The target is bacterial holo-[acyl-carrier-protein] synthase.

Target sequence: MIVGMGIDIVEVARVEALWRENPEAFTRRAFTDIEITYCTGRERPAQHLAARFAVKEAALKALGTGWAQGLGLRDVEVLRDEAGKPSLRLLGAAKTRADALGVTATHVSLSHTEHYACATVILEVR

Starting nanobody, numbered sequentially rather than by an antibody scheme: EVQLLESGGGLVQPGGSLRLSCAASGRTFSLYTTGWFRQAPGKGREFVATIGMLGSNTYYGDSVKGRFTISRDNSKNTAYLQMNSLRAEDTAVYYCAAKDGFRLIGVSAEYYEYWGQGTQVTVSS

Modelled complex:
């Protein structure tokens, strides 16, 4: 049973502008160390940061729009599995919220071009 | 710290349109979520709309969805509320508010740290 779904689209240039204008604040407050290490090791870091930003936004939407739970962007961590496929780890308040919803499975898909990144997140109770 | 100043309120006939502006002073406007709330006489403060740091993550109260559009221009440190198809029940003082952009966009006023003085919108024949 699907208990949450979210989608988000971001402009890569807008993410890059935030990053370049506020590099410490943006990276440390939006991303985990695992995510920063991966993204900044890529040839085009802004595209990868934008994709993860879109995943985080989509995941927070899937957990509940308008619910004032104090959920933050760093509560959603984008990882890669053995085959290199994106996956999610929910932390802190996001994990607490997901547990309260009975979530047992998460699904994520993301894509990006030079100019846009998009992501969708589905939360299931199995 | 950020200071917020609303403008664009006024008197308008039902069915008309207004565009509210929220001018922010502060070097960190781009790192804030910006929202609009309204308060009619004798009523509590009502959530209207909110927009995240990048401008793509927007939420609307049910009473205004489809009629109002929130937007932002970080280069001008300004957020906007385009109000179309105005009704008498939209009459209120409209407040701009801001909160930490790295947290979920909540609809509760208690999560917003900074507030403008408000601008009056009156919808009357």
């Amino acid at each position: 049973m699907i208990v949450g779904m979210g989608i988000d689209i971001v402009e890569v240039a807008r993410v890059e502008a935030l990053w370049r204008e506020n590099p410490e604040a943006f990276t440390r407050r939006a991303f985990t160390d695992i995510e920063i290490t991966y993204c900044t090791g890529r040839e085009r870091p802004a595209q990868h940061l934008a994709a993860r930003f879109a995943v985080k936004e989509a995941a927070l939407k899937a957990l509940g729009t308008g619910w004032a739970q104090g959920l933050g962007l760093r509560d959603v961590e984008v990882l890669r599995d053995e085959a290199g496929k994106p996956s999610l780890r929910l932390l802190g308040a996001a994990k607490t919220r997901a547990d309260a919803l009975g979530v047992t499975a998460t699904h994520v898909s993301l894509s990006h071009t030079e100019h846009y990144a998009c992501a969708t997140v589905i939360l299931e109770v199995r | 710290e950020v200071q917020l100043l609303e403008s664009g309120g006024g008197l308008v006939q039902p069915g008309g349109s207004l565009r509210l502006s929220c001018a922010a002073s502060g070097r960190t406007f781009s790192l804030y979520t910006t929202g609009w709330f309204r308060q009619a006489p004798g009523k509590g403060r009502e959530f209207v709309a909110t927009i995240g740091m990048l401008g793509s993550n927007t939420y609307y109260g049910d009473s205004v969805k489809g009629r109002f559009t929130i937007s932002r221009d970080n280069s001008k440190n300004t957020a906007y509320l385009q109000m179309n198809s105005l009704r008498a029940e939209d009459t209120a003082v409209y407040y701009c508010a801001a909160k930490d952009g790295f947290r979920l966009i909540g609809v509760s006023a208690e999560y917003y740290e900074y507030w403008g003085q408000g601008t009056q919108v009156t919808v009357s024949s």

All structures and binding effects described here are computed predictions, not measurements.

## Variant 1

Leu31Asp, in the binder's CDR1, is predicted to be strongly deleterious. Leu31 rests against Asn22 in a target loop, whereas with aspartate the model finds no reliable binding arrangement. A charge may be poorly tolerated here, and the starting design is retained.

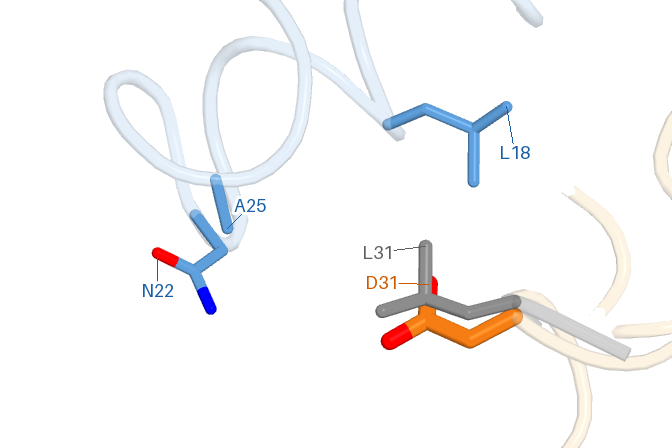
Leu31Asp near target Leu18, Asn22 and Ala25, with the old side chain gray, the new one orange and target residues blue. Dashes in these pictures mark polar contacts in a single prediction; only those that persist from model to model count as bonds in the text.

## Variant 2

Arg103Glu + Tyr111Met, both in CDR3, is neutral in the prediction. Position 103 only skirts the target loop around Leu71 and Gly72, whichever charge it carries. Met111 trades a glancing contact with target Gln69 for packing against Trp67, without net benefit. Neither substitution is kept.

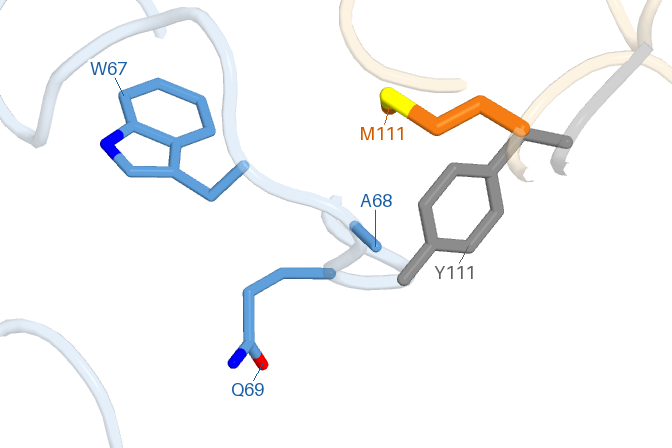
Tyr111Met near target Trp67, Ala68 and Gln69.

## Variant 3

Ser30Tyr + Arg103Ser comes out behind in the prediction. Unlike the marginally engaged serine, Tyr30 lies against target Leu18 and Glu21 and hydrogen-bonds to Asn22, but binder Leu31 loses its own contact with Asn22. Position 103 remains peripheral. The new ring may displace its neighbor, although the two substitutions cannot be separated. Both are dropped.

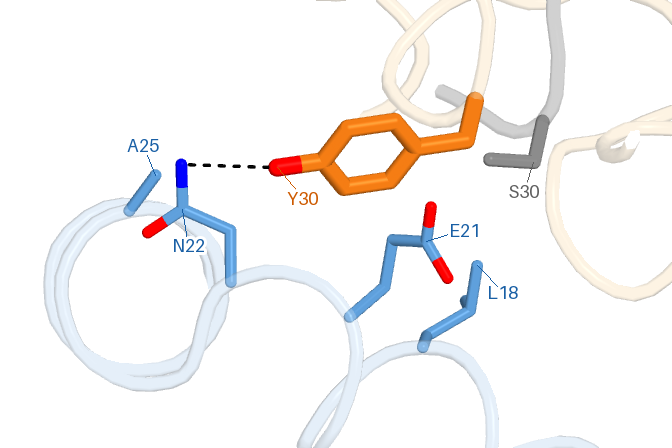
Ser30Tyr near target Leu18, Glu21, Asn22 and Ala25.

## Variant 4

Ser108Leu, in CDR3, leaves predicted binding essentially unchanged. Neither side chain makes a lasting contact with the target, so the added hydrophobic surface presumably has nothing to bury against. Serine stays.

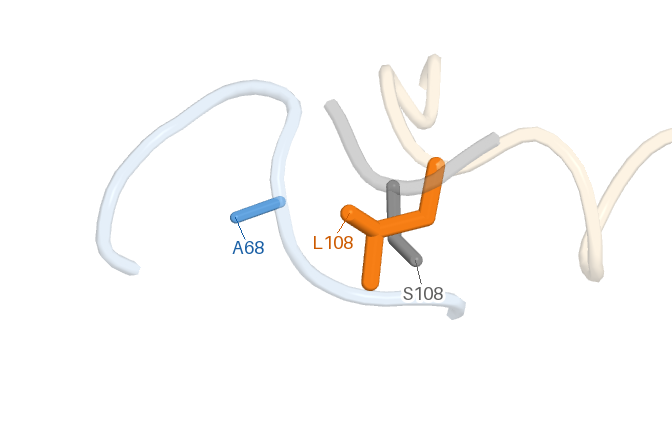
Ser108Leu with target Ala68.

## Variant 5

Leu31Tyr + Tyr111Phe is predicted to be beneficial. Where leucine contacts only target Asn22, Tyr31 fits against Leu18, Asn22 and Phe26 and hydrogen-bonds to the backbone at Leu18 and Asn22. Tyrosine seems well suited to a site offering both hydrophobic side chains and polar backbone groups. Phe111 also settles more closely against target Gln69, so the gain belongs to the pair. This becomes the best design so far.

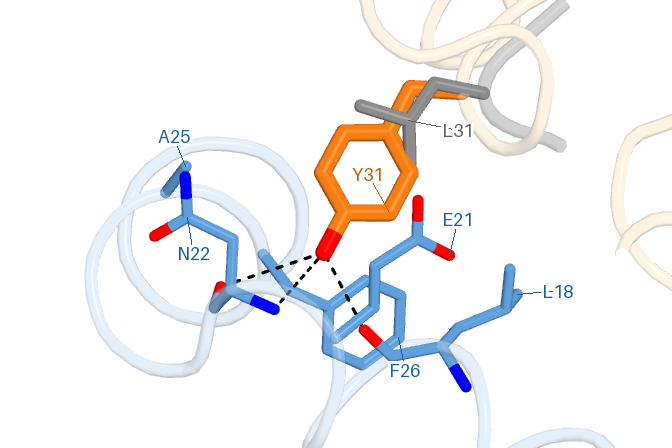
Leu31Tyr near target Leu18, Glu21, Asn22, Ala25 and Phe26.

## Variant 6

With Leu54Met + Ser56Leu in CDR2, the nanobody is less likely to bind, by the model. Met54 reproduces leucine's contacts with target Val10, Arg14, Val15, Leu18 and Phe53, including the backbone hydrogen bond to Arg14. Leu56, like serine, only grazes the target strand at Ile9. These similar contacts do not explain the loss, and the pair is discarded.

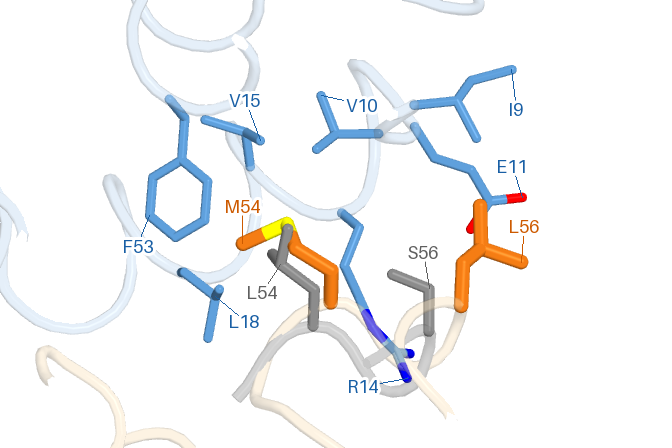
Leu54Met + Ser56Leu near target Ile9, Val10, Arg14, Val15, Leu18 and Phe53.

## Variant 7

Phe102Val, in CDR3, falls far behind in the prediction. The phenylalanine ring sits against the helical target residues Phe26, Arg29 and Ala30. Valine keeps the backbone hydrogen bond with target Leu73 and contacts Arg29, Ala30 and Leu73, but no longer reaches Phe26. Losing this aromatic contact and leaving the site underfilled probably accounts for the drop. Phe102 is retained.

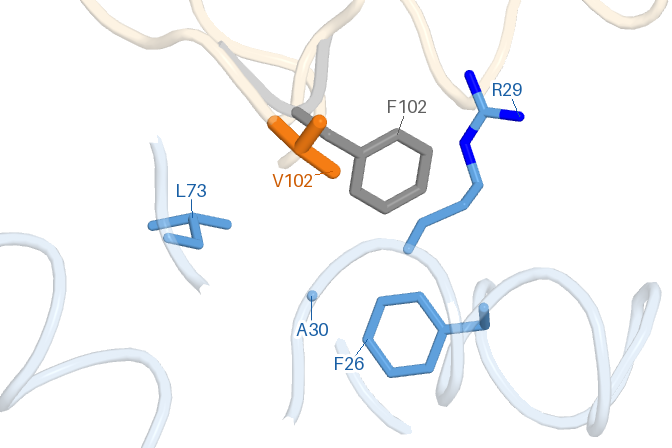
Phe102Val near target Phe26, Arg29, Ala30 and Leu73.

## Variant 8

Thr28Arg + Phe102Trp is predicted to be strongly deleterious. Position 28, in CDR1, stays at the fringe near target Glu21. Trp102 preserves phenylalanine's contacts, and binder Asn57 gains a hydrogen bond to target Lys61, but binder Tyr31 loses contact with target Phe26. The larger ring may crowd the surface that positions 31 and 102 share, though a cost from Arg28 is not excluded. Neither is adopted.

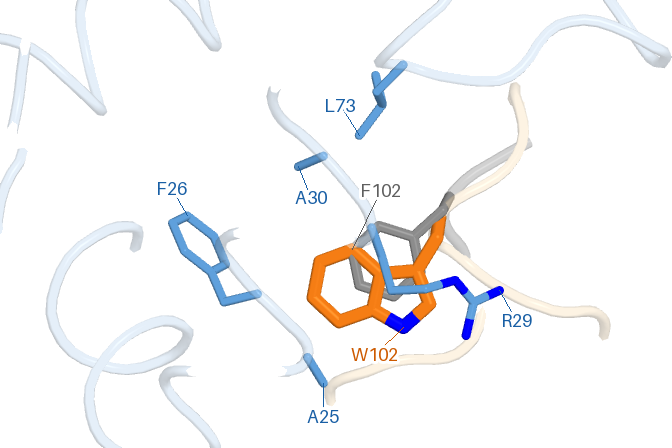
Phe102Trp near target Ala25, Phe26, Arg29, Ala30 and Leu73.

## Variant 9

Leu54Ala comes out ahead in the prediction. Alanine retains contact only with target Phe53, giving up Val10, Arg14, Val15, Leu18 and the backbone hydrogen bond to Arg14. Meanwhile, binder Ser56 gains a hydrogen bond to the backbone of target Ile9. A small side chain may let CDR2 sit more comfortably against the target strand. Ala54 is carried into the best design so far.

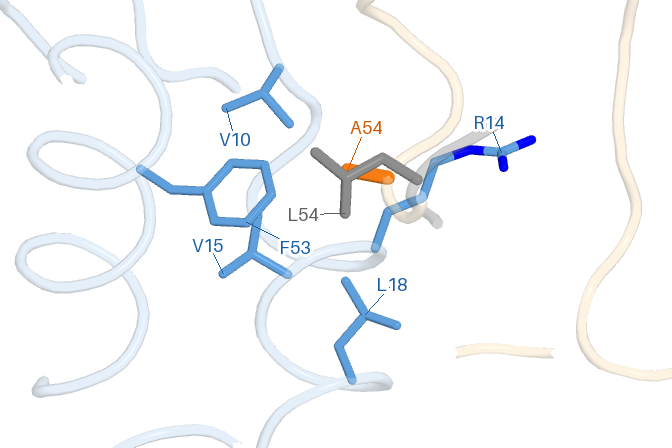
Leu54Ala near target Val10, Arg14, Val15, Leu18 and Phe53.

## Variant 10

Tyr31Ile makes binding less likely, by the model. Isoleucine contacts only target Asn22, losing tyrosine's hydrogen bonds and its reach to Leu18 and Phe26. The links from binder Ser30 to target Glu21 and from binder Tyr59 to target Thr65 also disappear, while binder Phe102 picks up target Ala25. This single substitution suggests that Tyr31 contributes more than an aliphatic residue can, and tyrosine stays.

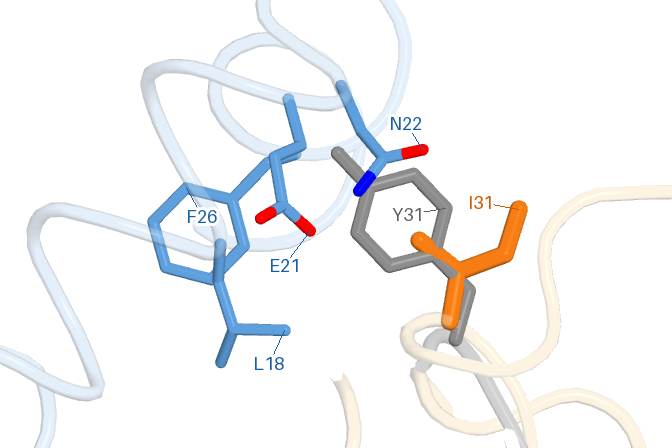
Tyr31Ile near target Leu18, Glu21, Asn22 and Phe26.

## Variant 11

For Ala54Phe, the predicted effect is strongly deleterious. Phenylalanine restores all of leucine's former contacts and adds target Phe26, and binder Leu104 gains contact with target Thr65. However, binder Ser56 loses its hydrogen bond to target Ile9. Bulk at position 54 appears to disturb the seating of CDR2, however much surface it touches. Ala54 remains.

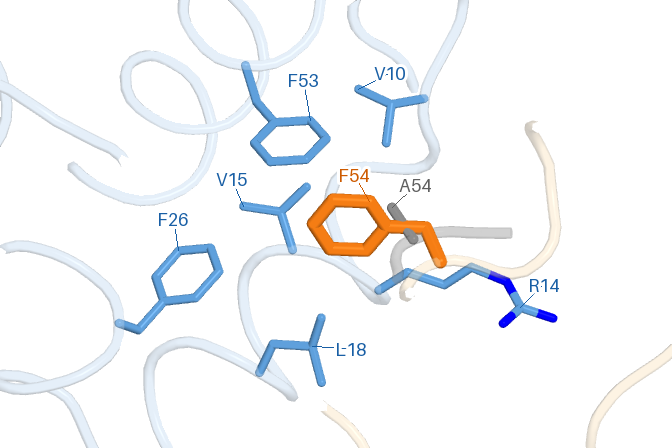
Ala54Phe near target Val10, Arg14, Val15, Leu18, Phe26 and Phe53.

## Variant 12

Ser30Gly + Ala54Leu comes out behind in the prediction. Glycine cannot make serine's hydrogen bond to target Glu21. Leu54 recovers its earlier contacts, and the bond between binder Ser56 and target Ile9 is again lost. The result agrees with a preference for alanine at 54, although Gly30 may share the cost. Both are rejected.

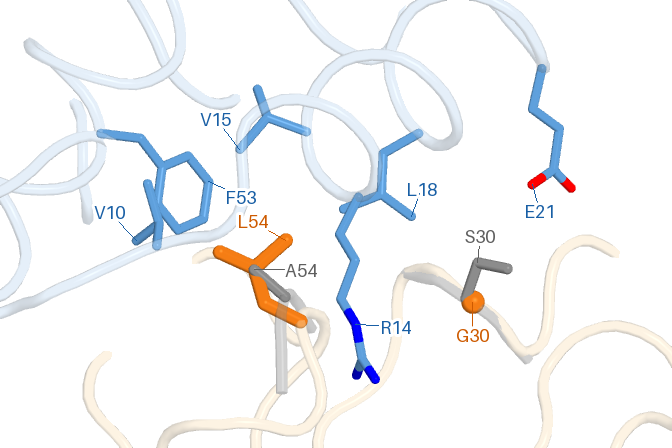
Ser30Gly + Ala54Leu near target Val10, Arg14, Val15, Leu18, Glu21 and Phe53.

## Variant 13

Phe102Ser + Leu104Asp, both in CDR3, is predicted to be deleterious. Ser102 keeps target Arg29 but loses Phe26 and Ala30, while Asp104 leaves target Leu60 for Thr65 and Leu71. The backbone hydrogen bonds to target Leu73 and Leu71 survive. Lost hydrophobic contact is a plausible cause. Binder Tyr31 and Ile105 gain contacts with target Arg29 and Thr65, respectively, but why the penalty is milder than for Phe102Val is unclear. Neither substitution is kept.

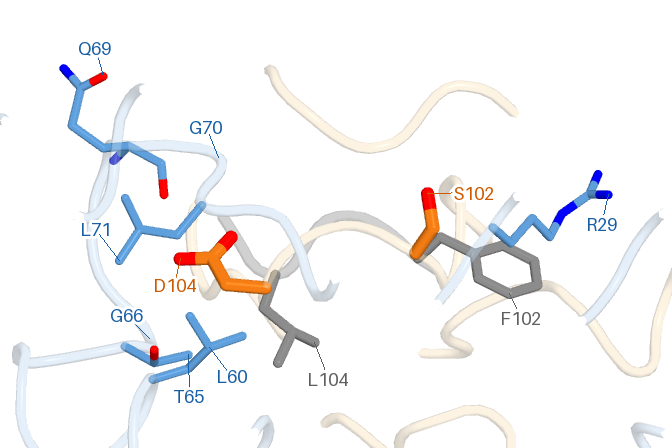
Phe102Ser + Leu104Asp near target Arg29, Leu60, Thr65 and Leu71.

## Variant 14

With Leu104Ala + Ile105Leu, the nanobody is more likely to bind, by the model. Ala104 keeps the contact with target Leu60 and the backbone hydrogen bond to Leu71, and now nestles against Leu71 as well. Whereas Ile105 only brushes the target loop from Trp67 to Leu71, Leu105 rests on Thr65, which binder Tyr59 releases. CDR3 may fit this loop more closely, though neither substitution is tested alone. Both enter the best design so far.

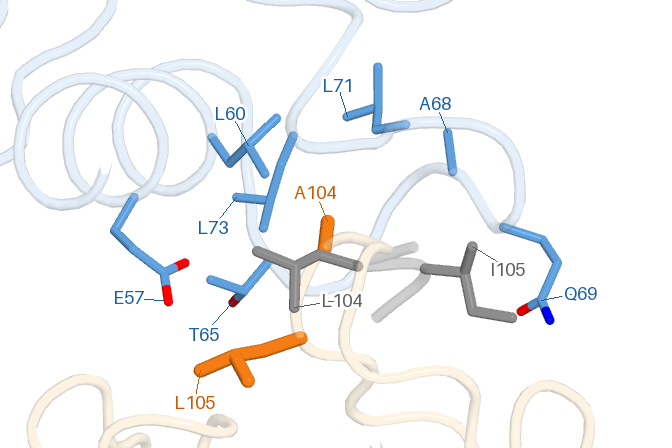
Leu104Ala + Ile105Leu near target Leu60, Thr65, Gln69 and Leu71.

## Variant 15

Phe111Asn is predicted to be neutral. The ring's packing against target Gln69 gives way to faint contact with Ala68 and Gln69, suggesting that this interaction contributes little. It also points to Tyr31 as the likelier source of the gain in variant 5. Phe111 is left in place.

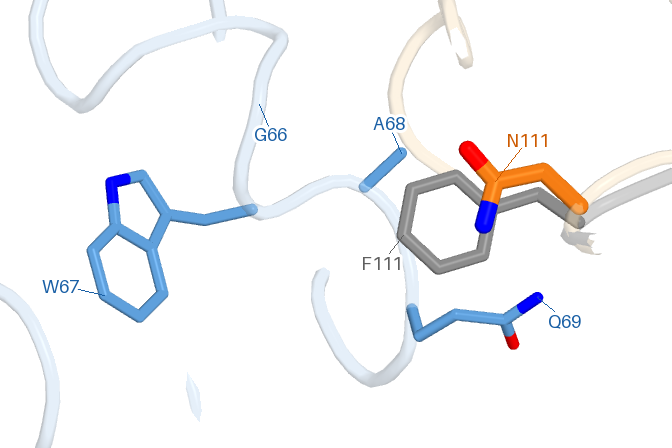
Phe111Asn near target Gly66, Trp67, Ala68 and Gln69.

## Variant 16

Asn57Asp + Ala104Trp comes out behind in the prediction. Binder Asn57, in CDR2, hydrogen-bonds to the helical target residues Glu57 and Lys61. Aspartate loses these bonds and places a negative charge close to the glutamate. Trp104 contacts the same target leucines as alanine, gaining no new partner for its bulk. Charge repulsion is a plausible cause, though crowding at 104 may contribute. The pair is dropped.

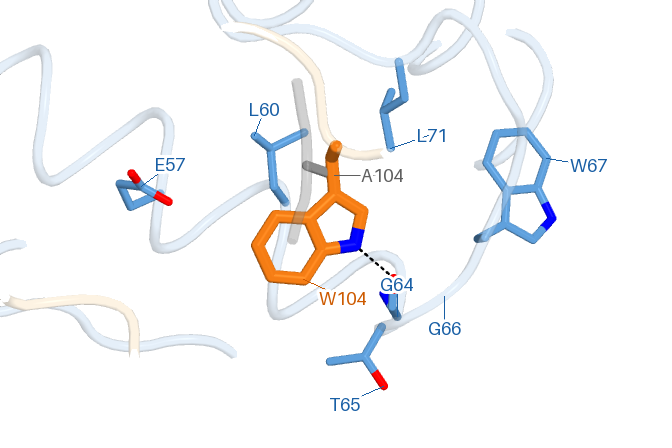
Ala104Trp near target Glu57, Leu60, Thr65, Trp67 and Leu71.

## Variant 17

Asn57Leu + Phe111Tyr makes no appreciable difference to the prediction. Leu57 lies against target Glu57 and Lys61 without hydrogen bonding, and Tyr111 keeps the contact with target Gln69. Binder Ser56 switches its hydrogen bonding from target Ile9 to Asp8 and Glu57, and binder Tyr59 regains target Thr65. Asparagine's bonds thus seem dispensable, perhaps because these contacts compensate. Neither substitution is carried forward.

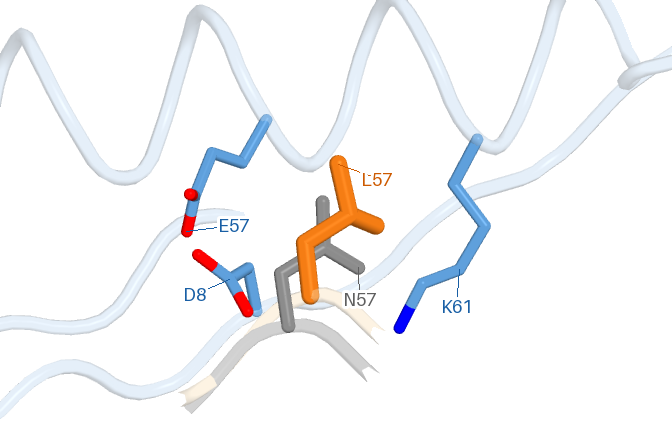
Asn57Leu near target Asp8, Glu57 and Lys61.

## Final design

The best design overall is variant 14, which differs from the start by Leu31Tyr + Leu54Ala + Leu104Ala + Ile105Leu + Tyr111Phe. It comes out far ahead of the starting nanobody in the prediction, with a confidently modelled interface.

Final sequence: EVQLLESGGGLVQPGGSLRLSCAASGRTFSYYTTGWFRQAPGKGREFVATIGMAGSNTYYGDSVKGRFTISRDNSKNTAYLQMNSLRAEDTAVYYCAAKDGFRALGVSAEFYEYWGQGTQVTVSS

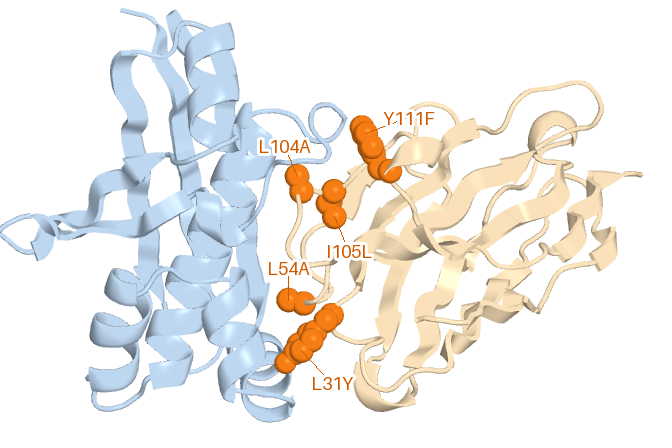
The final complex, with the target pale blue, the binder pale orange and side chains that differ from the start as orange spheres.

## What the predictions favor

The predictions favor aromatic residues on either side of target Phe26: tyrosine at binder position 31, which also hydrogen-bonds to the backbone at target Leu18 and Asn22, and phenylalanine at binder position 102, against target Arg29 and Ala30. Aspartate or isoleucine at 31 and valine at 102 are disfavored, as are the paired variants carrying serine or tryptophan at 102.

In CDR2, the model prefers alanine at 54, beside target Phe53, with binder Ser56 free to hydrogen-bond to the target strand. Larger residues at 54 touch more of the target yet fare worse. Position 57 appears to accept asparagine or leucine, whereas a negative charge next to target Glu57 is probably best avoided.

In CDR3, the favored combination is a small residue at 104, against target Leu60 and Leu71, with leucine at 105 on target Thr65. The backbone hydrogen bonds from binder positions 102 and 104 to target Leu73 and Leu71 persist across substitutions, and the salt bridge from binder Asp100 to target Arg29 is retained, though never tested. Binder positions 108 and 111 appear tolerant. Overall, the predictions favor well-fitted aromatics at 31 and 102 and little bulk at 54 and 104.